# Designing a minibinder for a DUF7344 protein

How can a small protein cover exposed aromatic rings while also satisfying the charged side chains beside them? That is the problem posed by this site on a DUF7344 domain-containing protein from Salinigranum halophilum. Every structure and outcome here is computed; none comes from a binding measurement.

Target sequence: MSSTSGSNRTQLPTGEVDLTADELFSVLSDRRRRCVLSALYREDDQLTRESLTAELAHGTQDDPREAAVHLHHLVLPKLEGTTLVSCPNEELVALTSDGSSVATWLDAVT

Starting binder, 84 residues: MKKKEKRADTLISKLFKAFIYADKKEEKKKKKKKKIKKLLRLLFILLRRIIRMARRGEIDEDEIDEGLDELFKKLRELVKAAKA

The two are predicted to dock like this:
Amino acid sequence: MSSTSGSNRTQLPTGEVDLTADELFSVLSDRRRRCVLSALYREDDQLTRESLTAELAHGTQDDPREAAVHLHHLVLPKLEGTTLVSCPNEELVALTSDGSSVATWLDAVT
Amino acid sequence: MKKKEKRADTLISKLFKAFIYADKKEEKKKKKKKKIKKLLRLLFILLRRIIRMARRGEIDEDEIDEGLDELFKKLRELVKAAKA
């Protein structure tokens, strides 16, 4: 990651997130993925799949069965594929270090 | 709370630099590059204003989510165009 001396606003460390801008904007362009990241952020970076399904159904006003399908087949594969979340077992979803940084940014700008 | 805010500022700075760096045609079109930077700043200002309006109940949150979907899609398009 290229060093930067850009803004002196906060002297923030660069390179704490290992995503390209394309990957980040791709993830953030879907309300379901934003909903999951925000829910995990609010719940101290970890939730069960069952709880995430409920959060997603509520946040998108979808039927819970539809939310579960979207979570399993669409949302989690993308978030795992970009290493923003990990699934330590079949029941848990957790933000990674990169995921926590992205979720923090998302909360700050929304 | 401040640690997470500092990481968020780092992401914003990274996104801004990636956008500018990926515009490989910037040497031949310096005016275009400055216009794109200004547009990006205006988009983020507009985003914050829309979110404040939603928090005051002036617009519906579903409209905010639709706007965010479109904002991030447009930001992705700008990054891709700058890389080409």

The binder meets the target with its second and third helices. Each round edits the parent sequence, meaning the best design so far, and is judged against it.

## Round 1: Lys4 to Glu, Lys80 to Glu

Q: Would these edits likely compromise the binder's hold?

A: Yes, likely so, and no reliable pose emerges. Lys4, in helix 1, has no lasting target contact, while Lys80, in helix 3, grazes target Asp22. Glu80 might repel that acid. The parent sequence stays.

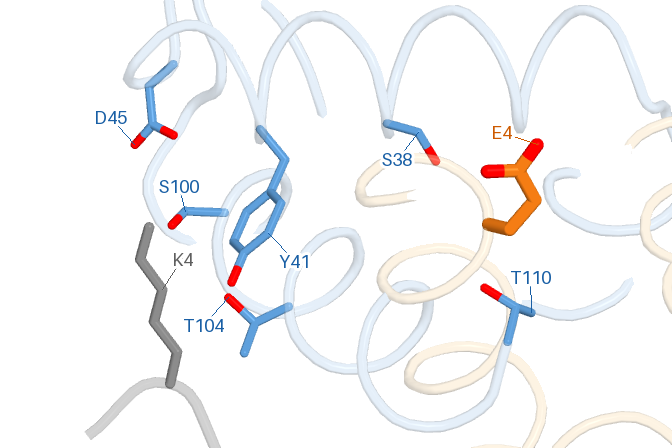
Lys4 to Glu laid onto the parent pose, with the old side chain gray, the new one orange and target residues, including Tyr41 and Asp45, blue. Each close-up shows one of several predicted models, with close polar atoms joined by dashes; the description keeps to bonds found in a majority of the models.

## Round 2: Ala22 to Arg, Phe44 to Met, Ile51 to Lys, Leu75 to Ala

Q: How is predicted binding affected?

A: Very positively. In helix 2, Met44 keeps the contact with target Trp105 and adds Thr10. Lys51 still lies against target Thr110 and now hydrogen-bonds to the Ala108 backbone. Ala75 retains target Phe25, and Arg22 makes no lasting contact.

The pose shifts, bringing binder Leu47 against target Trp105 and Val109, while binder Arg55 loses its bond to the Thr110 backbone. Slimmer side chains at 44 and 75 may let the helices settle better, though no edit is isolated. All four carry forward.

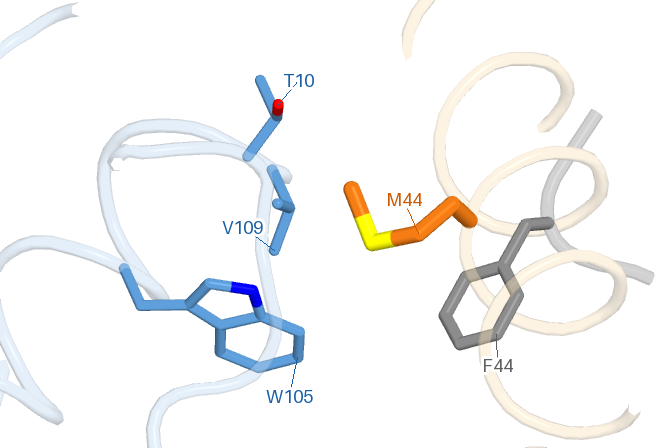
Phe44 to Met, with target Thr10, Trp105 and Val109.

## Round 3: Leu43 to Met, Leu68 to Gln, Phe72 to Ala, Ala75 to Leu

Q: Should this be considered a gain-of-binding variant?

A: No, it is predicted to lose heavily, with no dependable pose. Binder Phe72 normally spans target Phe25, Leu28, Ser29, Arg34 and Trp105, so alanine probably leaves a hollow. Gln68 adds polarity where leucine lay against target Arg34 and Thr110, and the other edits alter the packing around Phe25. None is kept.

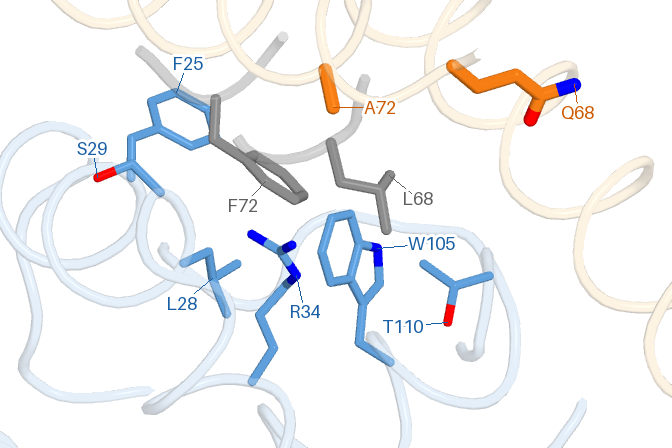
Phe72 to Ala and Leu68 to Gln laid onto the parent pose, with target Phe25, Arg34 and Trp105.

## Round 4: Phe72 to Tyr, Lys73 to His

Q: Do these edits make the binder stickier?

A: No, it is expected to be far less sticky, and cannot be placed with confidence. Binder Lys73 only brushes target Ser29, so suspicion falls on Tyr72, whose hydroxyl may fit poorly in a largely hydrophobic site. Both edits are dropped.

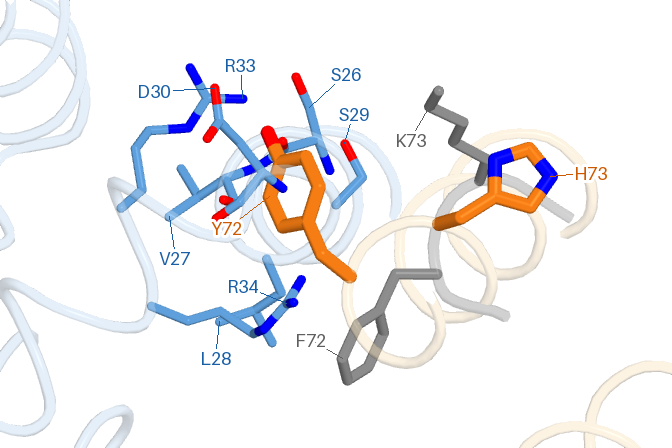
Phe72 to Tyr and Lys73 to His laid onto the parent pose, with target Leu28, Ser29 and Arg34.

## Round 5: Lys51 to Tyr, Leu68 to Asn, Asp69 to His, Val79 to Tyr

Q: Would this set likely weaken the hold?

A: Yes, probably severely, leaving the pose uncertain. His69 gives up the charge that paired with target Arg34, and Asn68 puts a polar group in a packing position. Tyrosines may crowd target Thr110 at position 51 and target Ala21 and Phe25 at position 79. The parent sequence stands.

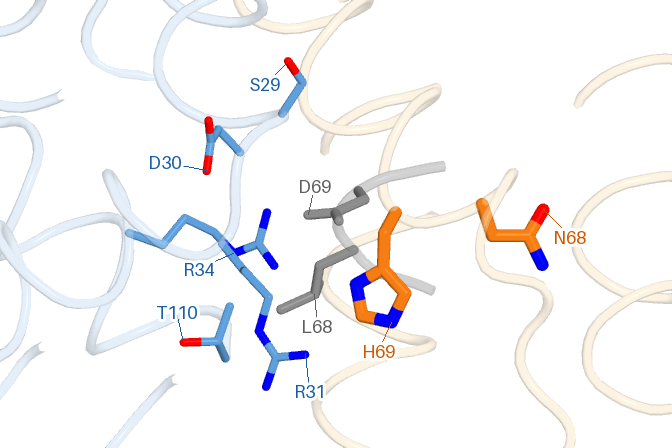
Asp69 to His and Leu68 to Asn laid onto the parent pose, with target Arg31, Arg34 and Thr110.

## Round 6: Lys51 to Phe, Val79 to Glu

Q: What happens to predicted binding?

A: It falls sharply, and no trustworthy pose is found. Phe51 cannot supply lysine's hydrogen bond to the target Ala108 backbone. Glu79 brings an acid to where valine touched target Ala21, Asp22 and Phe25. Either could be responsible, and neither is kept.

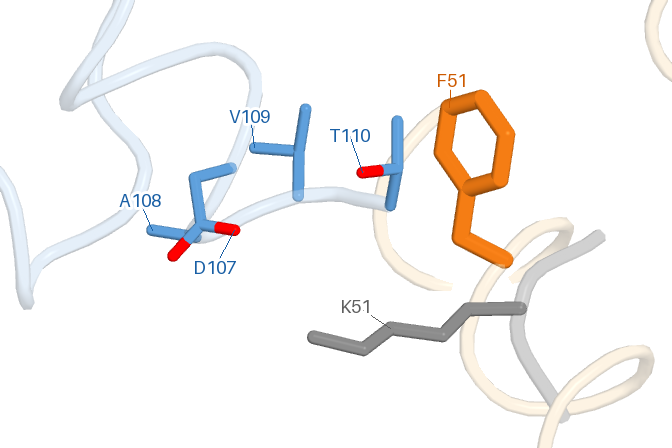
Lys51 to Phe, with target Ala108, Val109 and Thr110.

## Round 7: Leu40 to Tyr, Asp69 to Ser

Q: Does this count as a gain-of-binding variant?

A: Yes, it is predicted to gain. In helix 2, Leu40 lay against target Leu12 and Phe25. Tyr40 leaves Phe25, packs against and hydrogen-bonds to Trp105, and bonds to the target backbone from Arg9 to Gln11. Its ring and hydroxyl seem to suit this mixed surface.

Ser69 trades the salt bridge with target Arg34 for a hydrogen bond, and its backbone partner changes from Arg31 to Ser29. As the pose shifts, binder Leu43 reaches target Trp105 and Met44 leaves Thr10. Both edits enter the parent sequence, sharing the credit.

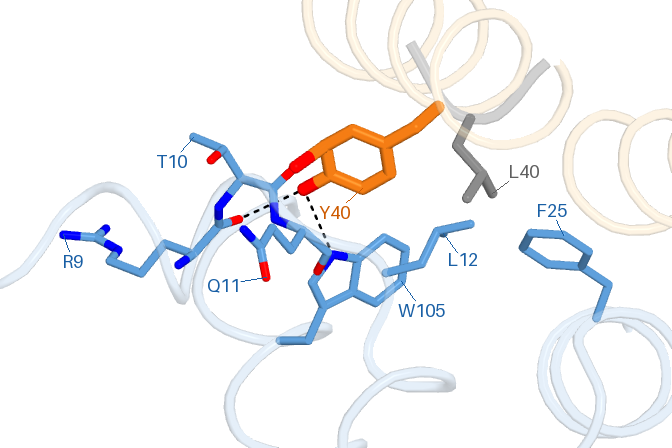
Leu40 to Tyr, with target Arg9, Thr10, Gln11, Leu12 and Trp105.

## Round 8: Leu15 to Ile, Leu68 to Ile

Q: Is the binder stickier with this pair?

A: Yes, stickier in the prediction. Position 15, in helix 1, stays clear of the target, and Ile68 meets target Arg34 and Thr110 just as leucine did. Binder Leu43 loses Trp105, so the contacts do not explain the gain. Both edits carry forward.

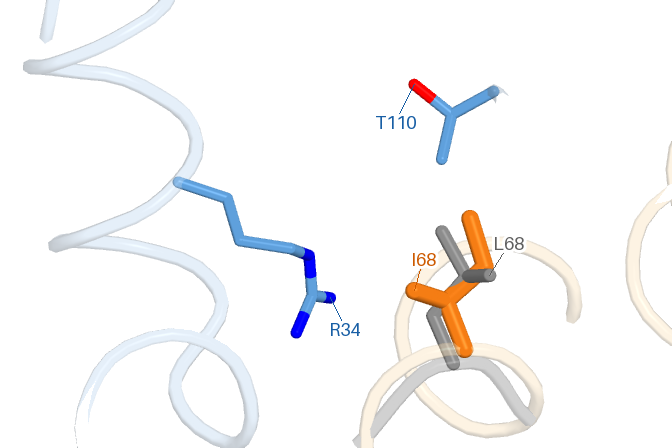
Leu68 to Ile, with target Arg34 and Thr110.

## Round 9: Tyr21 to Lys, Leu39 to Val, Asp65 to Ser, Ser69 to Thr

Q: Would these edits likely loosen the hold?

A: Yes, it probably loosens. In helix 3, Ser65 replaces the salt bridges to target Arg31 and Arg34 with hydrogen bonds, presumably a weaker attraction. Thr69 keeps target Arg34 but loses the Ser29 backbone. Val39 gives up a glancing touch on target Phe25, position 21 remains out of contact, and the pose shifts. The edits are discarded.

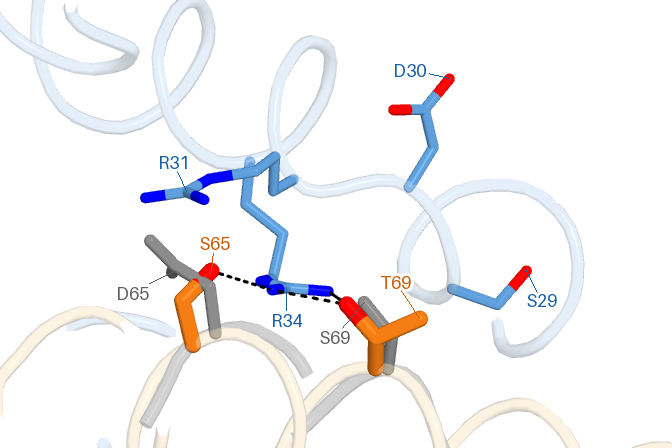
Asp65 to Ser and Ser69 to Thr, with target Ser29, Arg31 and Arg34.

## Round 10: Ile36 to Asn, Leu43 to Met

Q: How is modelled binding affected?

A: Very negatively. Met43 keeps target Phe25 and adds Trp105, and binder Val79 reaches Asp22. However, binder Met44 loses Trp105, and Phe72 loses target Arg34 and Leu106. Met43 may displace its neighbours, or Asn36, which has no steady target contact, may unsettle the fold. Neither is retained.

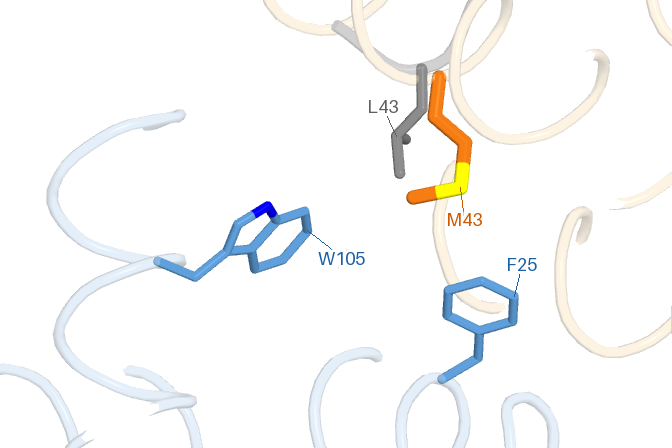
Leu43 to Met, with target Phe25 and Trp105.

## Round 11: Arg41 to Glu, Val79 to Met

Q: Should this be called a gain-of-binding variant?

A: No, a large loss is predicted. Met79 keeps target Phe25 but loses Ala21, while position 41 stays off the target. Binder Leu47 gains Trp105, but Tyr40 lets go of it and Phe72 leaves target Arg34. The longer side chain at 79 may disturb the fit. The parent sequence stays.

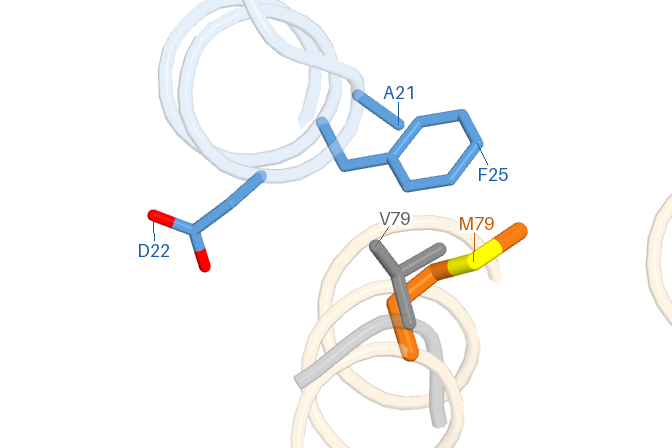
Val79 to Met, with target Ala21, Asp22 and Phe25.

## Round 12: Lys28 to Ser, Asp65 to Ser

Q: Do these serines make the binder stickier?

A: No, far less sticky by prediction. Ser65 hydrogen-bonds to target Arg31 and Arg34 but cannot balance their charge. Binder position 28 has no lasting contact either way, yet Tyr40 loses target Trp105 and Val79 loses Ala21. Both edits are dropped.

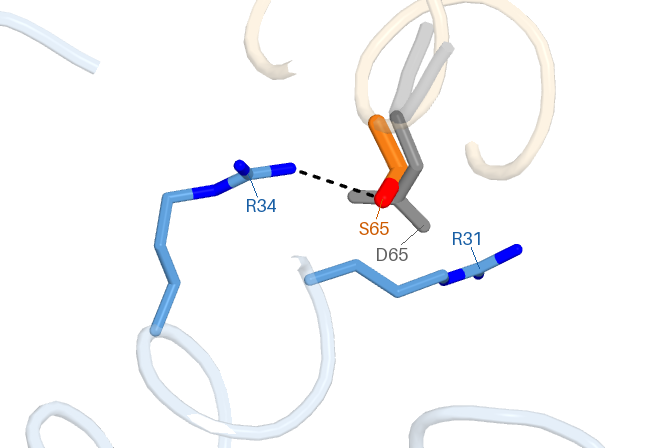
Asp65 to Ser, with target Arg31 and Arg34.

## Round 13: Arg49 to Lys, Asp65 to Ser

Q: Would this pair likely compromise the hold?

A: Yes, it likely does. Lys49 preserves the charge at a position without steady target contact, and binder Val79 gains target Asp22. With so mild a companion edit, the lost salt bridges from 65 to target Arg31 and Arg34 are the likeliest cause. The parent sequence stands.

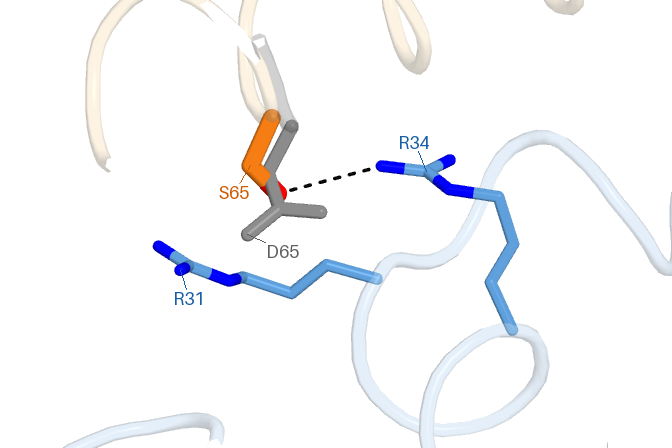
Asp65 to Ser beside target Arg31 and Arg34.

## Round 14: Met44 to Thr, Asp65 to Phe, Arg76 to Lys, Lys80 to Thr

Q: How does predicted binding respond?

A: It drops steeply, with no reliable pose. Phe65 offers the target arginines no countercharge, and Thr44 may be too short to reach target Trp105 and Val109. Lys76 may not reproduce arginine's salt bridge to target Asp22 and packing on Phe25 and Ser26. Position 80 only grazed Asp22. Nothing carries forward.

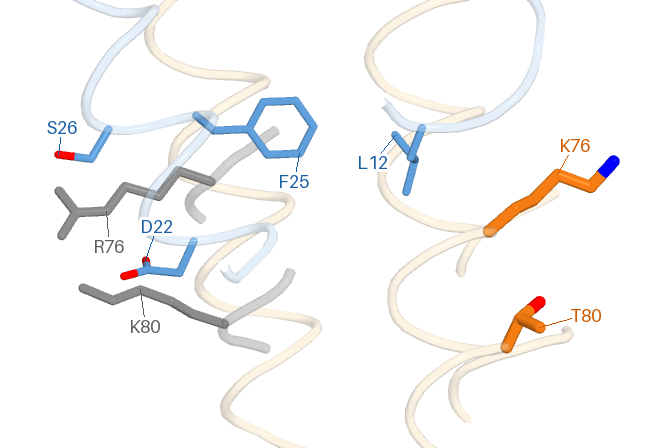
Arg76 to Lys and Lys80 to Thr laid onto the parent pose, with target Asp22, Phe25 and Ser26.

## Round 15: Arg48 to Leu, Asp65 to Ser

Q: Is this a gain-of-binding variant?

A: No, it is expected to lose badly. Ser65 hydrogen-bonds to target Arg34 but merely rests against Arg31. Position 48 has no steady target contact, so its share is unexplained. Ser65 accompanies a predicted loss with every partner so far, which implicates the missing charge. Neither edit is kept.

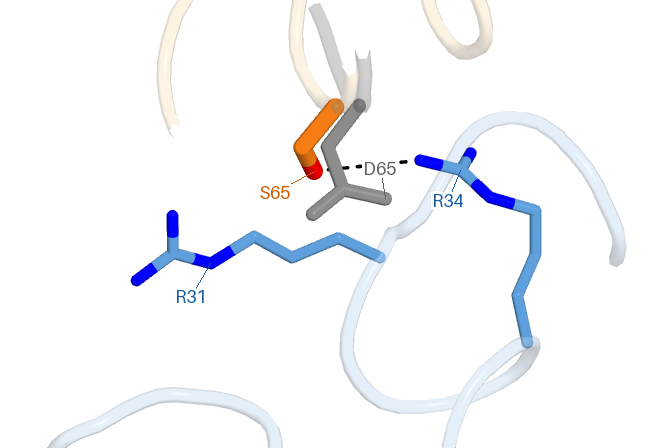
Asp65 to Ser, shown with target Arg31 and Arg34.

## Round 16: Leu43 to Gln, Asp65 to Glu, Ile68 to Arg, Arg76 to Asn

Q: Does this set make the binder stickier?

A: No, much less sticky in the model, and the pose is uncertain. Arg68 puts positive charge beside target Arg34, Gln43 brings polarity to target Phe25, and Asn76 cannot form a salt bridge with target Asp22. Glu65 keeps its charge but cannot be judged in this company. The set is discarded.

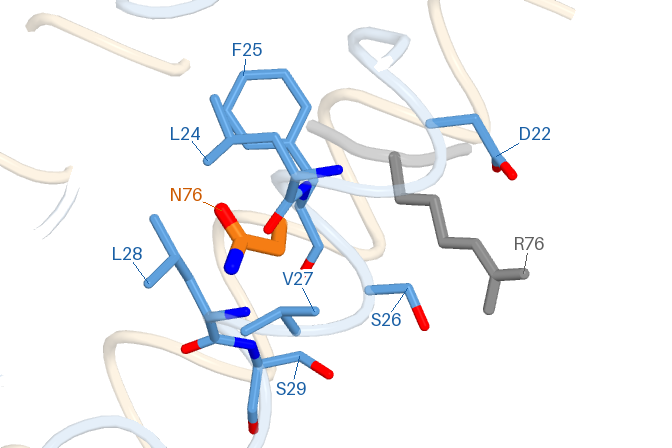
Arg76 to Asn laid onto the parent pose, with target Asp22, Phe25 and Ser26.

## Round 17: Asp62 to Ser, Asp65 to Ala, Ser69 to Thr, Lys73 to Phe

Q: Would these edits likely undermine the hold?

A: Yes, probably greatly, and no dependable pose remains. Binder Asp62 and Asp65 both paired with target Arg31, and Asp65 with Arg34 too, so removing them presumably strands those charges. Thr69 and Phe73 also add bulk near target Ser29. The parent sequence stays.

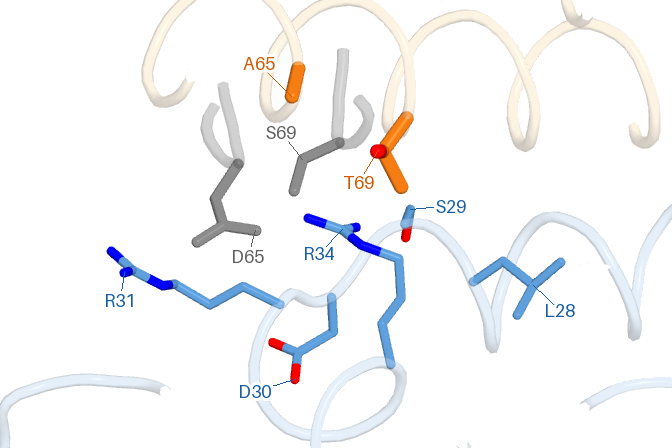
Ser69 to Thr and Asp65 to Ala laid onto the parent pose, with target Ser29, Arg31 and Arg34.

## Round 18: Lys51 to Arg, Ala75 to Asn

Q: How is computed binding affected?

A: Very negatively, without a trustworthy pose. Arg51 keeps the charge near target Thr110 but is bulkier. Asn75 sets a polar amide against target Phe25, where nonpolar alanine and leucine have both fitted, making it the likelier culprit. Neither is kept.

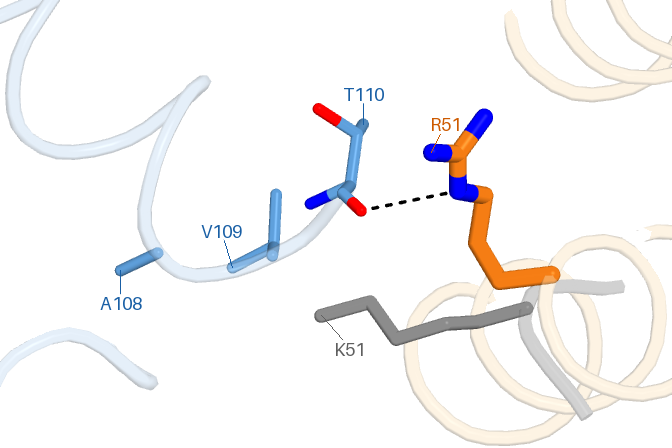
Lys51 to Arg, with target Ala108, Val109 and Thr110.

## What this target wants

The best design comes from round 8 and carries the edits of rounds 2, 7 and 8. It is predicted to bind far better than the start, with a confidently modelled interface.

Final sequence: MKKKEKRADTLISKIFKAFIYRDKKEEKKKKKKKKIKKLYRLLMILLRRIKRMARRGEIDEDEIDEGISELFKKARELVKAAKA

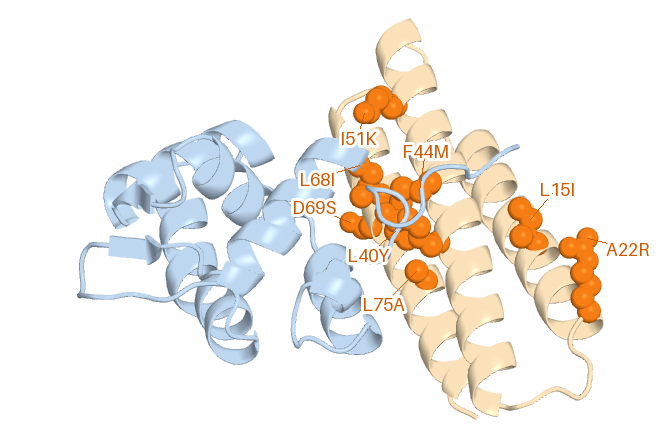
The final complex, with the target pale blue, the binder pale orange and side chains that differ from the start as orange spheres.

The predictions favor a hydrophobic centre built on binder Phe72, which covers target Phe25, Leu28, Trp105 and Leu106. Binder Leu43, Ala75 and Val79 surround Phe25, while Met44 and Leu47 meet Val109. Binder Tyr40 supplies both a ring and a hydrogen bond to target Trp105, although its bonds to the target backbone do not persist in the final model.

Around that centre, they favor matched charges: binder Asp62 and Asp65 for the target's Arg31 and Arg34 patch, and binder Arg76 for target Asp22. Small, polar Ser69 bonds to target Ser29 and Arg34, while binder Ile68 and Lys51 rest against Thr110.

They disfavor losing the acid at 65, replacing Phe72, putting polar groups at 43, 68 or 75, and enlarging 51 or 79. Because every round combines edits, each of these preferences remains an inference.